# Reading a nanobody interface on a Meloidogyne CUB domain

The surface this nanobody covers is a patch of strands and loops on a CUB domain-containing protein from Meloidogyne, with exposed leucine, isoleucine and methionine side chains among charged ones. Nothing here was measured: every structure and outcome comes from a model that predicts structures.

Target: MKHALEYLTITGTSSEQNELTGTIGNDDFTSREFSSCHWHLQAPQGKLIELEVVRLGSQTSCHEACFYGNVEFKLRADFTRTGIRMCCQSDIPPTGLKLLSETNLVVLSLYTRKGTQTFTLRHRYI

Starting nanobody: DVQLQESGGGLVQAGGSLRLSCAASGSSSDAYSMGWWRQAPGKEREFVARIFVGGPAELADSVKGRFTISIDSAENTLALQMNRLKPEDTAVYYCFALLDRWYWGQGTQVTVSS

Structure prediction before any mutation:
Amino acid sequence: MKHALEYLTITGTSSEQNELTGTIGNDDFTSREFSSCHWHLQAPQGKLIELEVVRLGSQTSCHEACFYGNVEFKLRADFTRTGIRMCCQSDIPPTGLKLLSETNLVVLSLYTRKGTQTFTLRHRYI
Amino acid sequence: DVQLQESGGGLVQAGGSLRLSCAASGSSSDAYSMGWWRQAPGKEREFVARIFVGGPAELADSVKGRFTISIDSAENTLALQMNRLKPEDTAVYYCFALLDRWYWGQGTQVTVSS
């Protein structure tokens, strides 16, 4: 699958954080061009989306300059701007990684041209 | 690229105050968030405070009510006001910023004597 698009409505459930796991590629995957999958996360108008990144990347994806792929978080209102791109578990600080959107919409993108790229995050609106 | 430089550390008596600053090469207004971690000798790195630019601030429970985090937009600097300091606050304090990736400073020593 070269390109995929998923839509997710953020519920804002308080006591149990909703989890989202995304995965692209596989152990034998290799391509000259990036394959991609995108998630559009939408909260009610006037709310912001909080993400807590739990897991990121794999042995294959964790490479200098994210050469083989990355997870991109677009949190700004202007989606033409480059988002935050990460590919290694070590990109998550020991104290945890929380991200906050500027609007009620977040775009997550998962890219790979070799191996597996993955993430697990928790989400809610505030 | 982006470089962060902490300043304002030093030796202070318990109950005293210090104000840390973090200067960034480039504009801190482009960051998604900025904040502070600290590390005492022989201990793991500990979250202190973070501010989402244009959004809320978050402080660790151990410093709530004593520390305040702010961004000075006129000087493009991150500040940490530390009041009622305790010996347990002794650590190297590191500034961080999240833009397209993480950026980290080299740290500034804060020592609180009893």
């Amino acid at each position: 699958m070269k390109h995929a698009l998923e839509y997710l409505t953020i519920t804002g459930t308080s006591s149990e954080q909703n989890e989202l796991t995304g995965t692209i590629g596989n152990d034998d995957f290799t391509s000259r061009e990036f394959s991609s999958c995108h998630w559009h996360l939408q909260a009610p108008q006037g709310k912001l989306i909080e993400l807590e990144v739990v897991r990121l990347g794999s042995q294959t994806s964790c490479h200098e300059a994210c050469f083989y792929g990355n997870v991109e978080f677009k949190l700004r209102a202007d989606f033409t701007r480059t988002g935050i791109r990460m590919c290694c578990q070590s990109d998550i600080p020991p104290t945890g990684l929380k991200l906050l959107s500027e609007t009620n919409l977040v775009v997550l993108s998962l890219y790979t041209r070799k191996g597996t790229q993955t993430f697990t995050l928790r989400h809610r609106y505030i | 690229d982006v470089q962060l430089q902490e300043s304002g550390g030093g030796l202070v008596q318990a109950g005293g105050s210090l104000r840390l600053s973090c200067a960034a090469s480039g504009s801190s207004s482009d960051a998604y968030s900025m904040g502070w971690w600290r590390q005492a000798p022989g201990k793991e790195r500990e979250f202190v405070a973070r501010i989402f630019v244009g959004g809320p601030a978050e402080l660790a429970d151990s410093v709530k009510g004593r520390f305040t985090i702010s961004i000075d937009s006129a000087e493009n600097t991150l500040a940490l006001q530390m009041n009622r300091l305790k010996p347990e606050d002794t650590a190297v304090y590191y500034c961080f910023a999240l833009l397209d990736r993480w950026y980290w400073g080299q740290g500034t020593q804060v020592t609180v004597s009893s």

Residues are numbered sequentially along each chain, without an antibody numbering scheme. Each mutant is built on the current lead, the best design so far, and compared with it.

## Y32->P

What happens if proline replaces the binder's Y32 in CDR1? The calculation strongly disfavors it. The tyrosine lies against target L75, R76 and I84, whereas the mutant cannot be placed reliably. Proline removes the aromatic ring and restricts the backbone, and either could unsettle the loop.

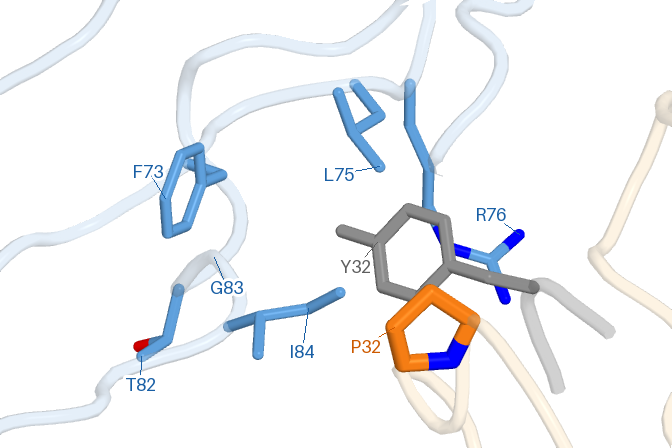
Y32->P near target L75, R76 and I84, with the old side chain gray, the new one orange and target residues blue. In every panel, a dashed line is a polar contact in that particular model; some don't hold up in repeat predictions, and the text doesn't count them.

## L98->G

Can CDR3 do without the side chain of L98? Removing it is predicted to be harmful. This binder leucine rests on target I84, and with glycine the model finds no dependable arrangement. Lost hydrophobic contact and a looser backbone are both plausible causes.

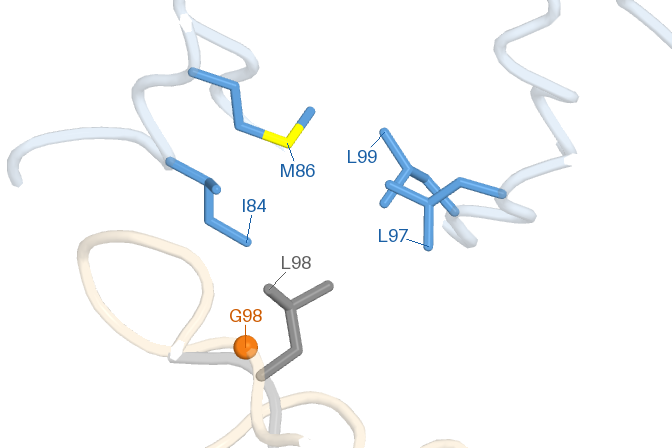
L98->G beside target I84, M86, L97 and L99.

## L99->I

How about isoleucine at the binder's next position? The swap is predicted to be harmless, with no gain either, so the starting design remains the current lead. Both isomers only graze target I84, which suggests that little depends on the difference in their shapes.

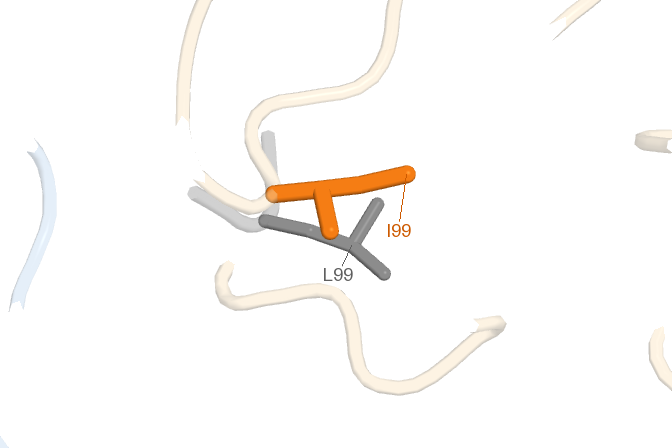
L99->I, with no target residue near enough to be drawn.

## D100->G

Could glycine stand in for D100 in CDR3? This mutant is disfavored by the calculation. The binder's aspartate forms a backbone-to-backbone hydrogen bond with target R85. Glycine could make that bond in principle, yet its complex is uncertain, perhaps because a more flexible loop holds the backbone in place less well.

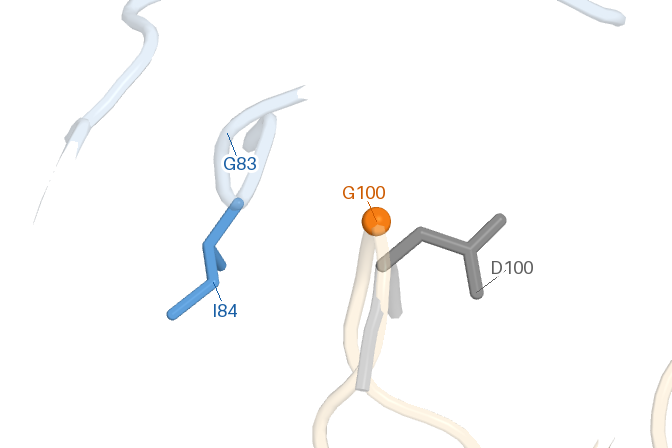
D100->G near target G83 and I84.

## A31->Q

Is glutamine an improvement on A31 in CDR1? It is predicted to be harmful. The binder's alanine just brushes target R76, and the mutant has no reliable placement. So light a contact does not explain the result.

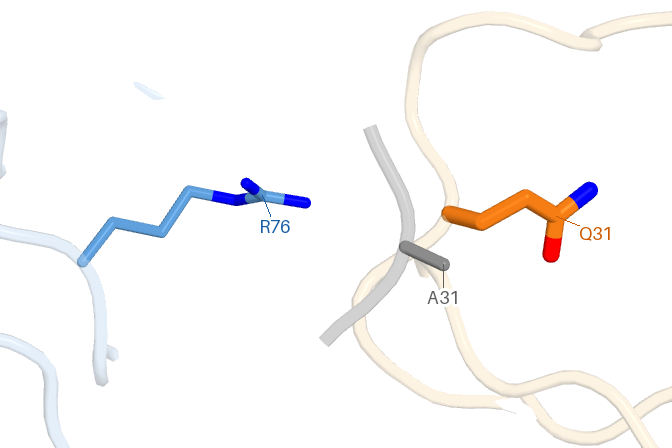
A31->Q beside target R76.

## Y32->H

What does histidine do at binder position 32? The calculation strongly favors it, and this mutant becomes the current lead. Histidine keeps tyrosine's contacts with target L75 and I84, gives up R76, and reaches target L99 and L100, hydrogen bonding to the L100 backbone. The smaller ring seems to suit a hydrophobic spot where a backbone group offers a polar partner.

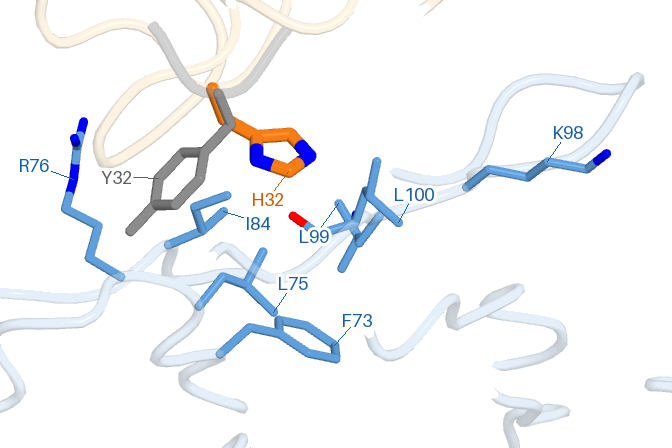
Y32->H among target L75, R76, I84, L99 and L100.

## H32->E and W102->F

What if the binder takes glutamate at 32 together with phenylalanine at 102 in CDR3? The pair is predicted to be harmful. Glutamate only skims target L75, R76, I84 and L100, without histidine's hydrogen bond. Phenylalanine keeps tryptophan's contact with target L97 and adds M86, P93 and L99, but lacks the ring NH to bond with the target's D91 backbone.

Elsewhere, binder R50 gains a hydrogen bond to the target's K98 backbone, and binder F47 leaves target T95. The lost hydrogen bonds may matter, but neither mutation can be blamed individually.

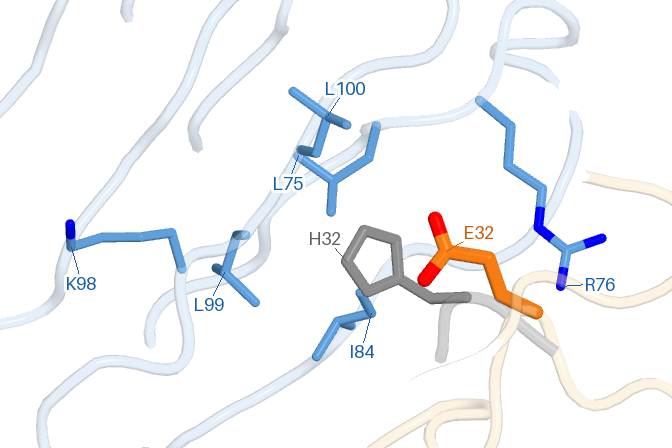
H32->E near target L75, R76, I84 and L100.

## L98->G with H32 in place

Does glycine at binder position 98 fare differently on the current lead? Here it is predicted to be very harmful. Leucine again contacts target I84, and without it the complex is again unresolved. Histidine evidently does not make this side chain dispensable.

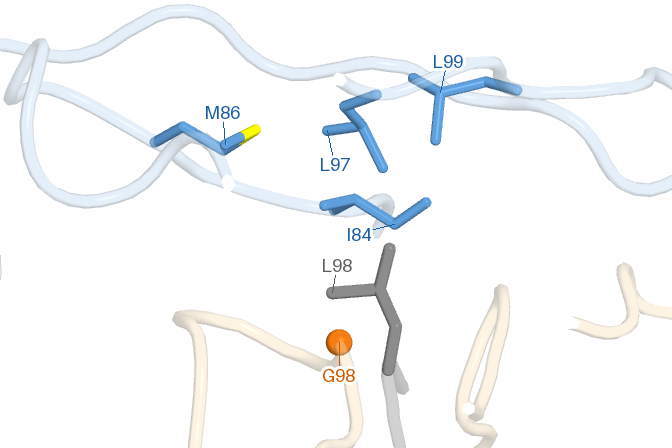
L98->G near target I84, M86, L97 and L99.

## F52->I

Can isoleucine replace the ring of F52 in CDR2? The calculation is indifferent, so the current lead keeps phenylalanine. The ring spans target K98, L99 and L100, while isoleucine touches only L100. Binder H32 loses side-chain packing with target L100, and binder R50 gains a hydrogen bond to the target's K98 backbone. A smaller hydrophobic residue appears adequate, possibly helped by that bond.

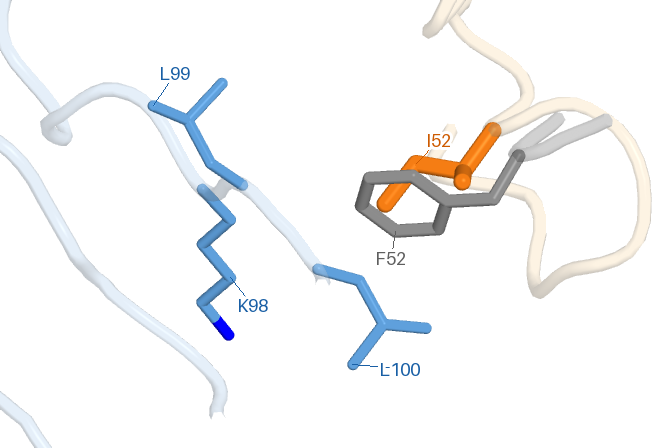
F52->I beside target K98, L99 and L100.

## P56->L

Further along CDR2, how does leucine compare with P56? It is disfavored by the calculation. The binder's proline sits against target L100, whereas leucine makes only glancing contact with L100 and I126. Proline's compact, rigid ring may position the loop better.

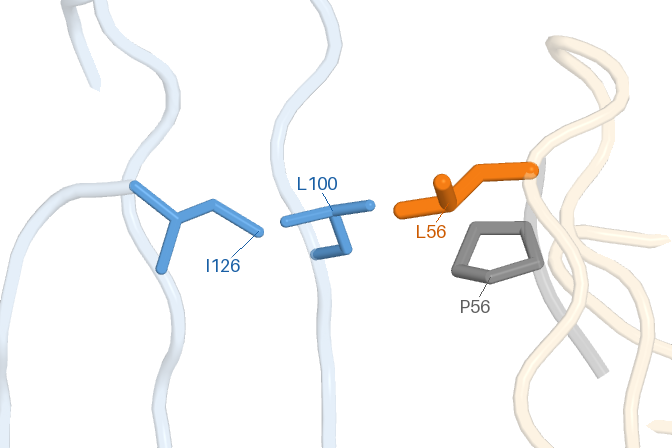
P56->L near target L100 and I126.

## F52->K

What would lysine do at binder position 52? The predicted harm is large. Phenylalanine's contacts with target K98, L99 and L100 give way to a complex the model cannot settle on. A positive charge probably sits poorly next to leucines and another lysine.

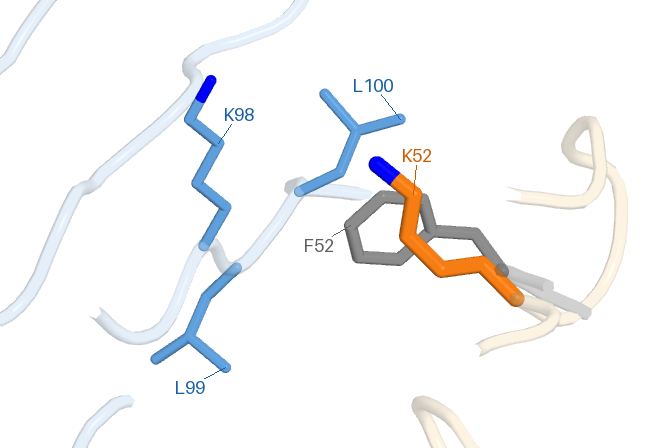
F52->K beside target K98, L99 and L100.

## P56->F

And an aromatic ring at binder position 56? This mutation is predicted to be harmful. Unlike proline on target L100, phenylalanine finds no lasting partner. Binder H32, F47 and F52 also lose packing with target L100, T95 and K98, respectively. As with leucine, greater bulk seems not to replace proline's fit.

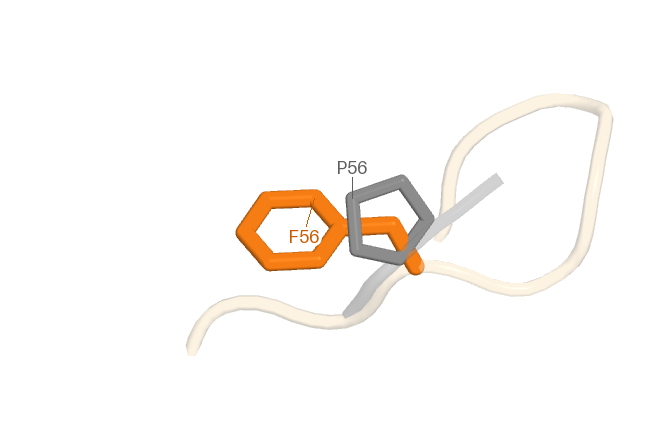
P56->F, with the old binder laid onto the new pose and no target residue near enough to be drawn.

## F52->Q

How does a neutral polar residue, glutamine, fare at binder position 52? The calculation strongly disfavors it. Glutamine touches target L100 and hydrogen bonds to its backbone, but lacks phenylalanine's contacts with K98 and L99.

The binder also shifts: its F47 and F96 meet target L97, and its R50 bonds to the target's K98 backbone, while its H32 and F47 leave target L99 and T95. New hydrogen bonds are no guarantee of improvement. Taken with isoleucine and lysine, this suggests that the position needs hydrophobic character.

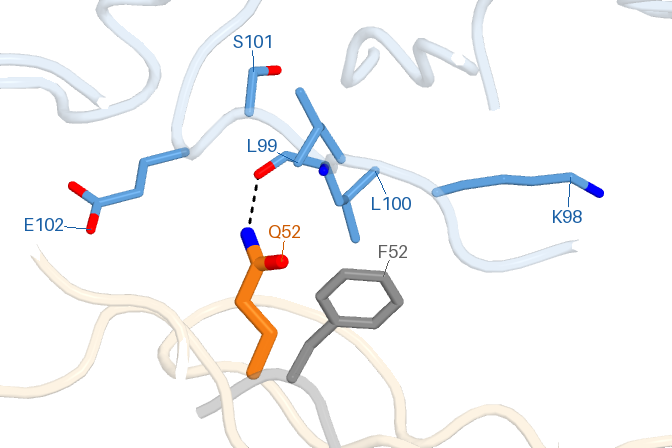
F52->Q near target K98, L99, L100 and E102.

## H32->R

Can arginine take over from the binder's H32? It is predicted to be very harmful. Histidine nestles among target L75, I84, L99 and L100, but no trustworthy complex emerges with arginine. A long, charged side chain probably suits neither this hydrophobic spot nor the nearby target R76.

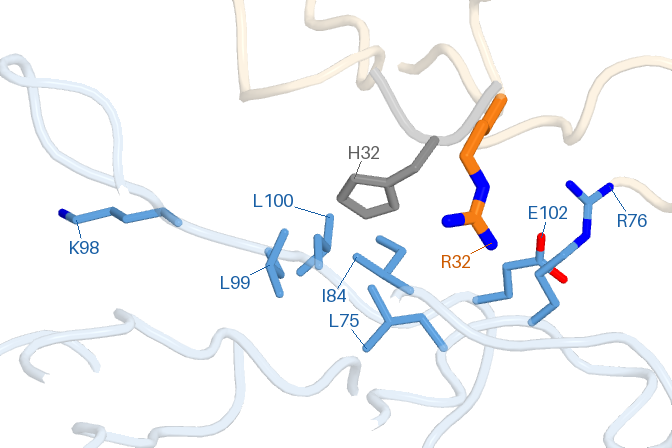
H32->R among target L75, R76, I84, L99 and L100.

## V53->R

What about arginine in place of V53 in CDR2? It is favored by the calculation and joins H32 in the current lead. The binder's valine has no consistent target contact, while arginine forms a salt bridge with target E102 and lies along target R76. The new contacts apparently outweigh the closeness of those like charges.

Binder E58 also gains packing with target K98, while binder H32 and F47 lose packing with target L100 and T95.

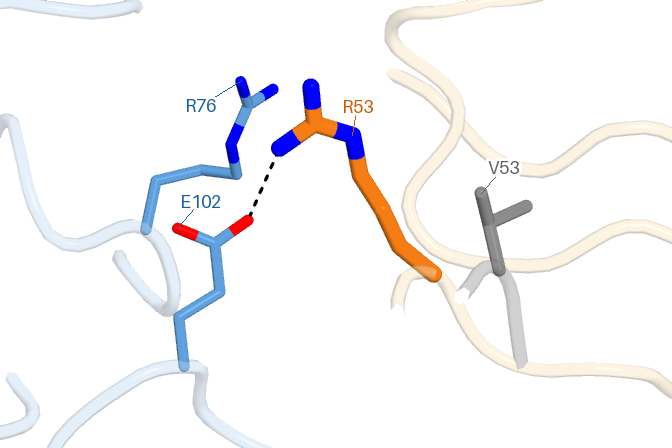
V53->R with target R76 and E102.

## D30->N

How does asparagine compare with D30 in CDR1? The calculation strongly disfavors the exchange. The binder's aspartate has a backbone hydrogen bond with target R76 and a salt bridge with target R81, whereas asparagine holds no stable contact. Since the two are similar in size, the missing charge is the likely cause.

Farther away, binder F47 regains target T95, and binder W102 trades packing on target D91 for P93.

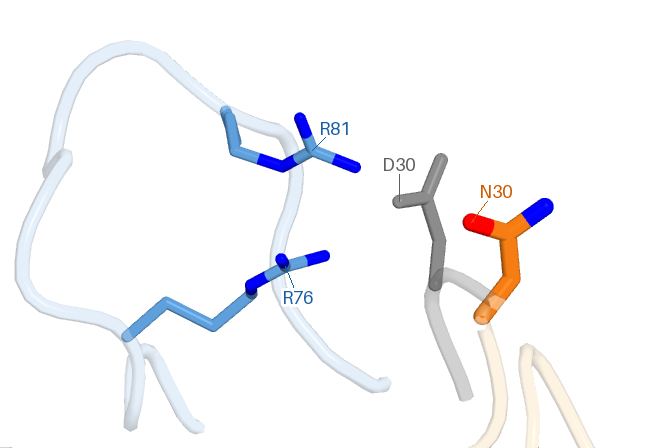
D30->N near target R76 and R81.

## F52->Y and G54->L

What follows from giving CDR2 both tyrosine at 52 and leucine at 54? The pair is predicted to be helpful and is carried forward. Tyrosine keeps phenylalanine's contacts with target L99 and L100, though not K98. Leucine rests against target E102, where glycine had no regular partner.

Meanwhile, binder E58 loses its packing and salt bridge with target K98 and lies near the like-charged target E50. Added surface contact may offset this, but neither mutation is tested alone, so the credit belongs to the pair.

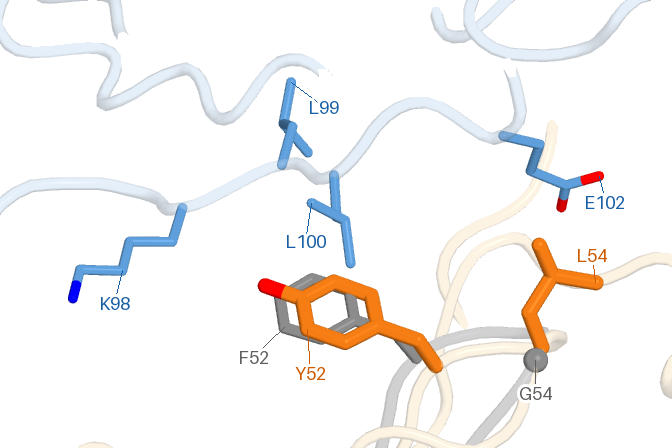
F52->Y and G54->L near target K98, L99, L100 and E102.

## What this target wants from a binder

The best design overall carries Y32->H, F52->Y, V53->R and G54->L. The calculation strongly favors it over the start and is confident in its interface.

Its sequence: DVQLQESGGGLVQAGGSLRLSCAASGSSSDAHSMGWWRQAPGKEREFVARIYRLGPAELADSVKGRFTISIDSAENTLALQMNRLKPEDTAVYYCFALLDRWYWGQGTQVTVSS

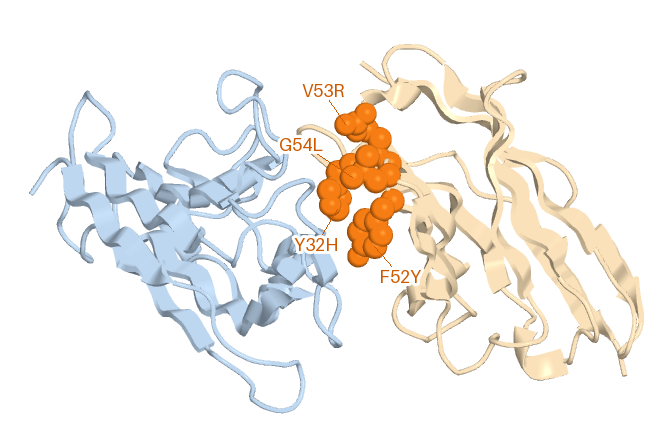
The whole final complex, with the target pale blue, the binder pale orange and side chains that differ from the start as orange spheres.

The predictions favor covering the target's hydrophobic residues while satisfying the backbone groups and charges around them. Histidine is the preferred residue among those tried at binder position 32, touching target L75, I84 and L99 and bonding to the L100 backbone. Binder position 52 suits a largely hydrophobic side chain against target L100, with proline at 56 alongside.

In CDR3, the modelled interface uses L98 against target I84 and M86, and the backbone of D100 against target R85. Binder W102 covers target M86 and L97 and bonds to the D91 backbone, although its contribution is never isolated.

For charge, the predictions favor aspartate at binder position 30, which ends up bridging target R76 and R81, and arginine at 53 facing target E102. Leucine at 54 also meets that glutamate and is favored in combination with Y52.

The calculation argues against proline or arginine at binder position 32, lysine or glutamine at 52, leucine or phenylalanine at 56, glycine at 98 or 100, glutamine at 31, and giving up the negative charge at 30.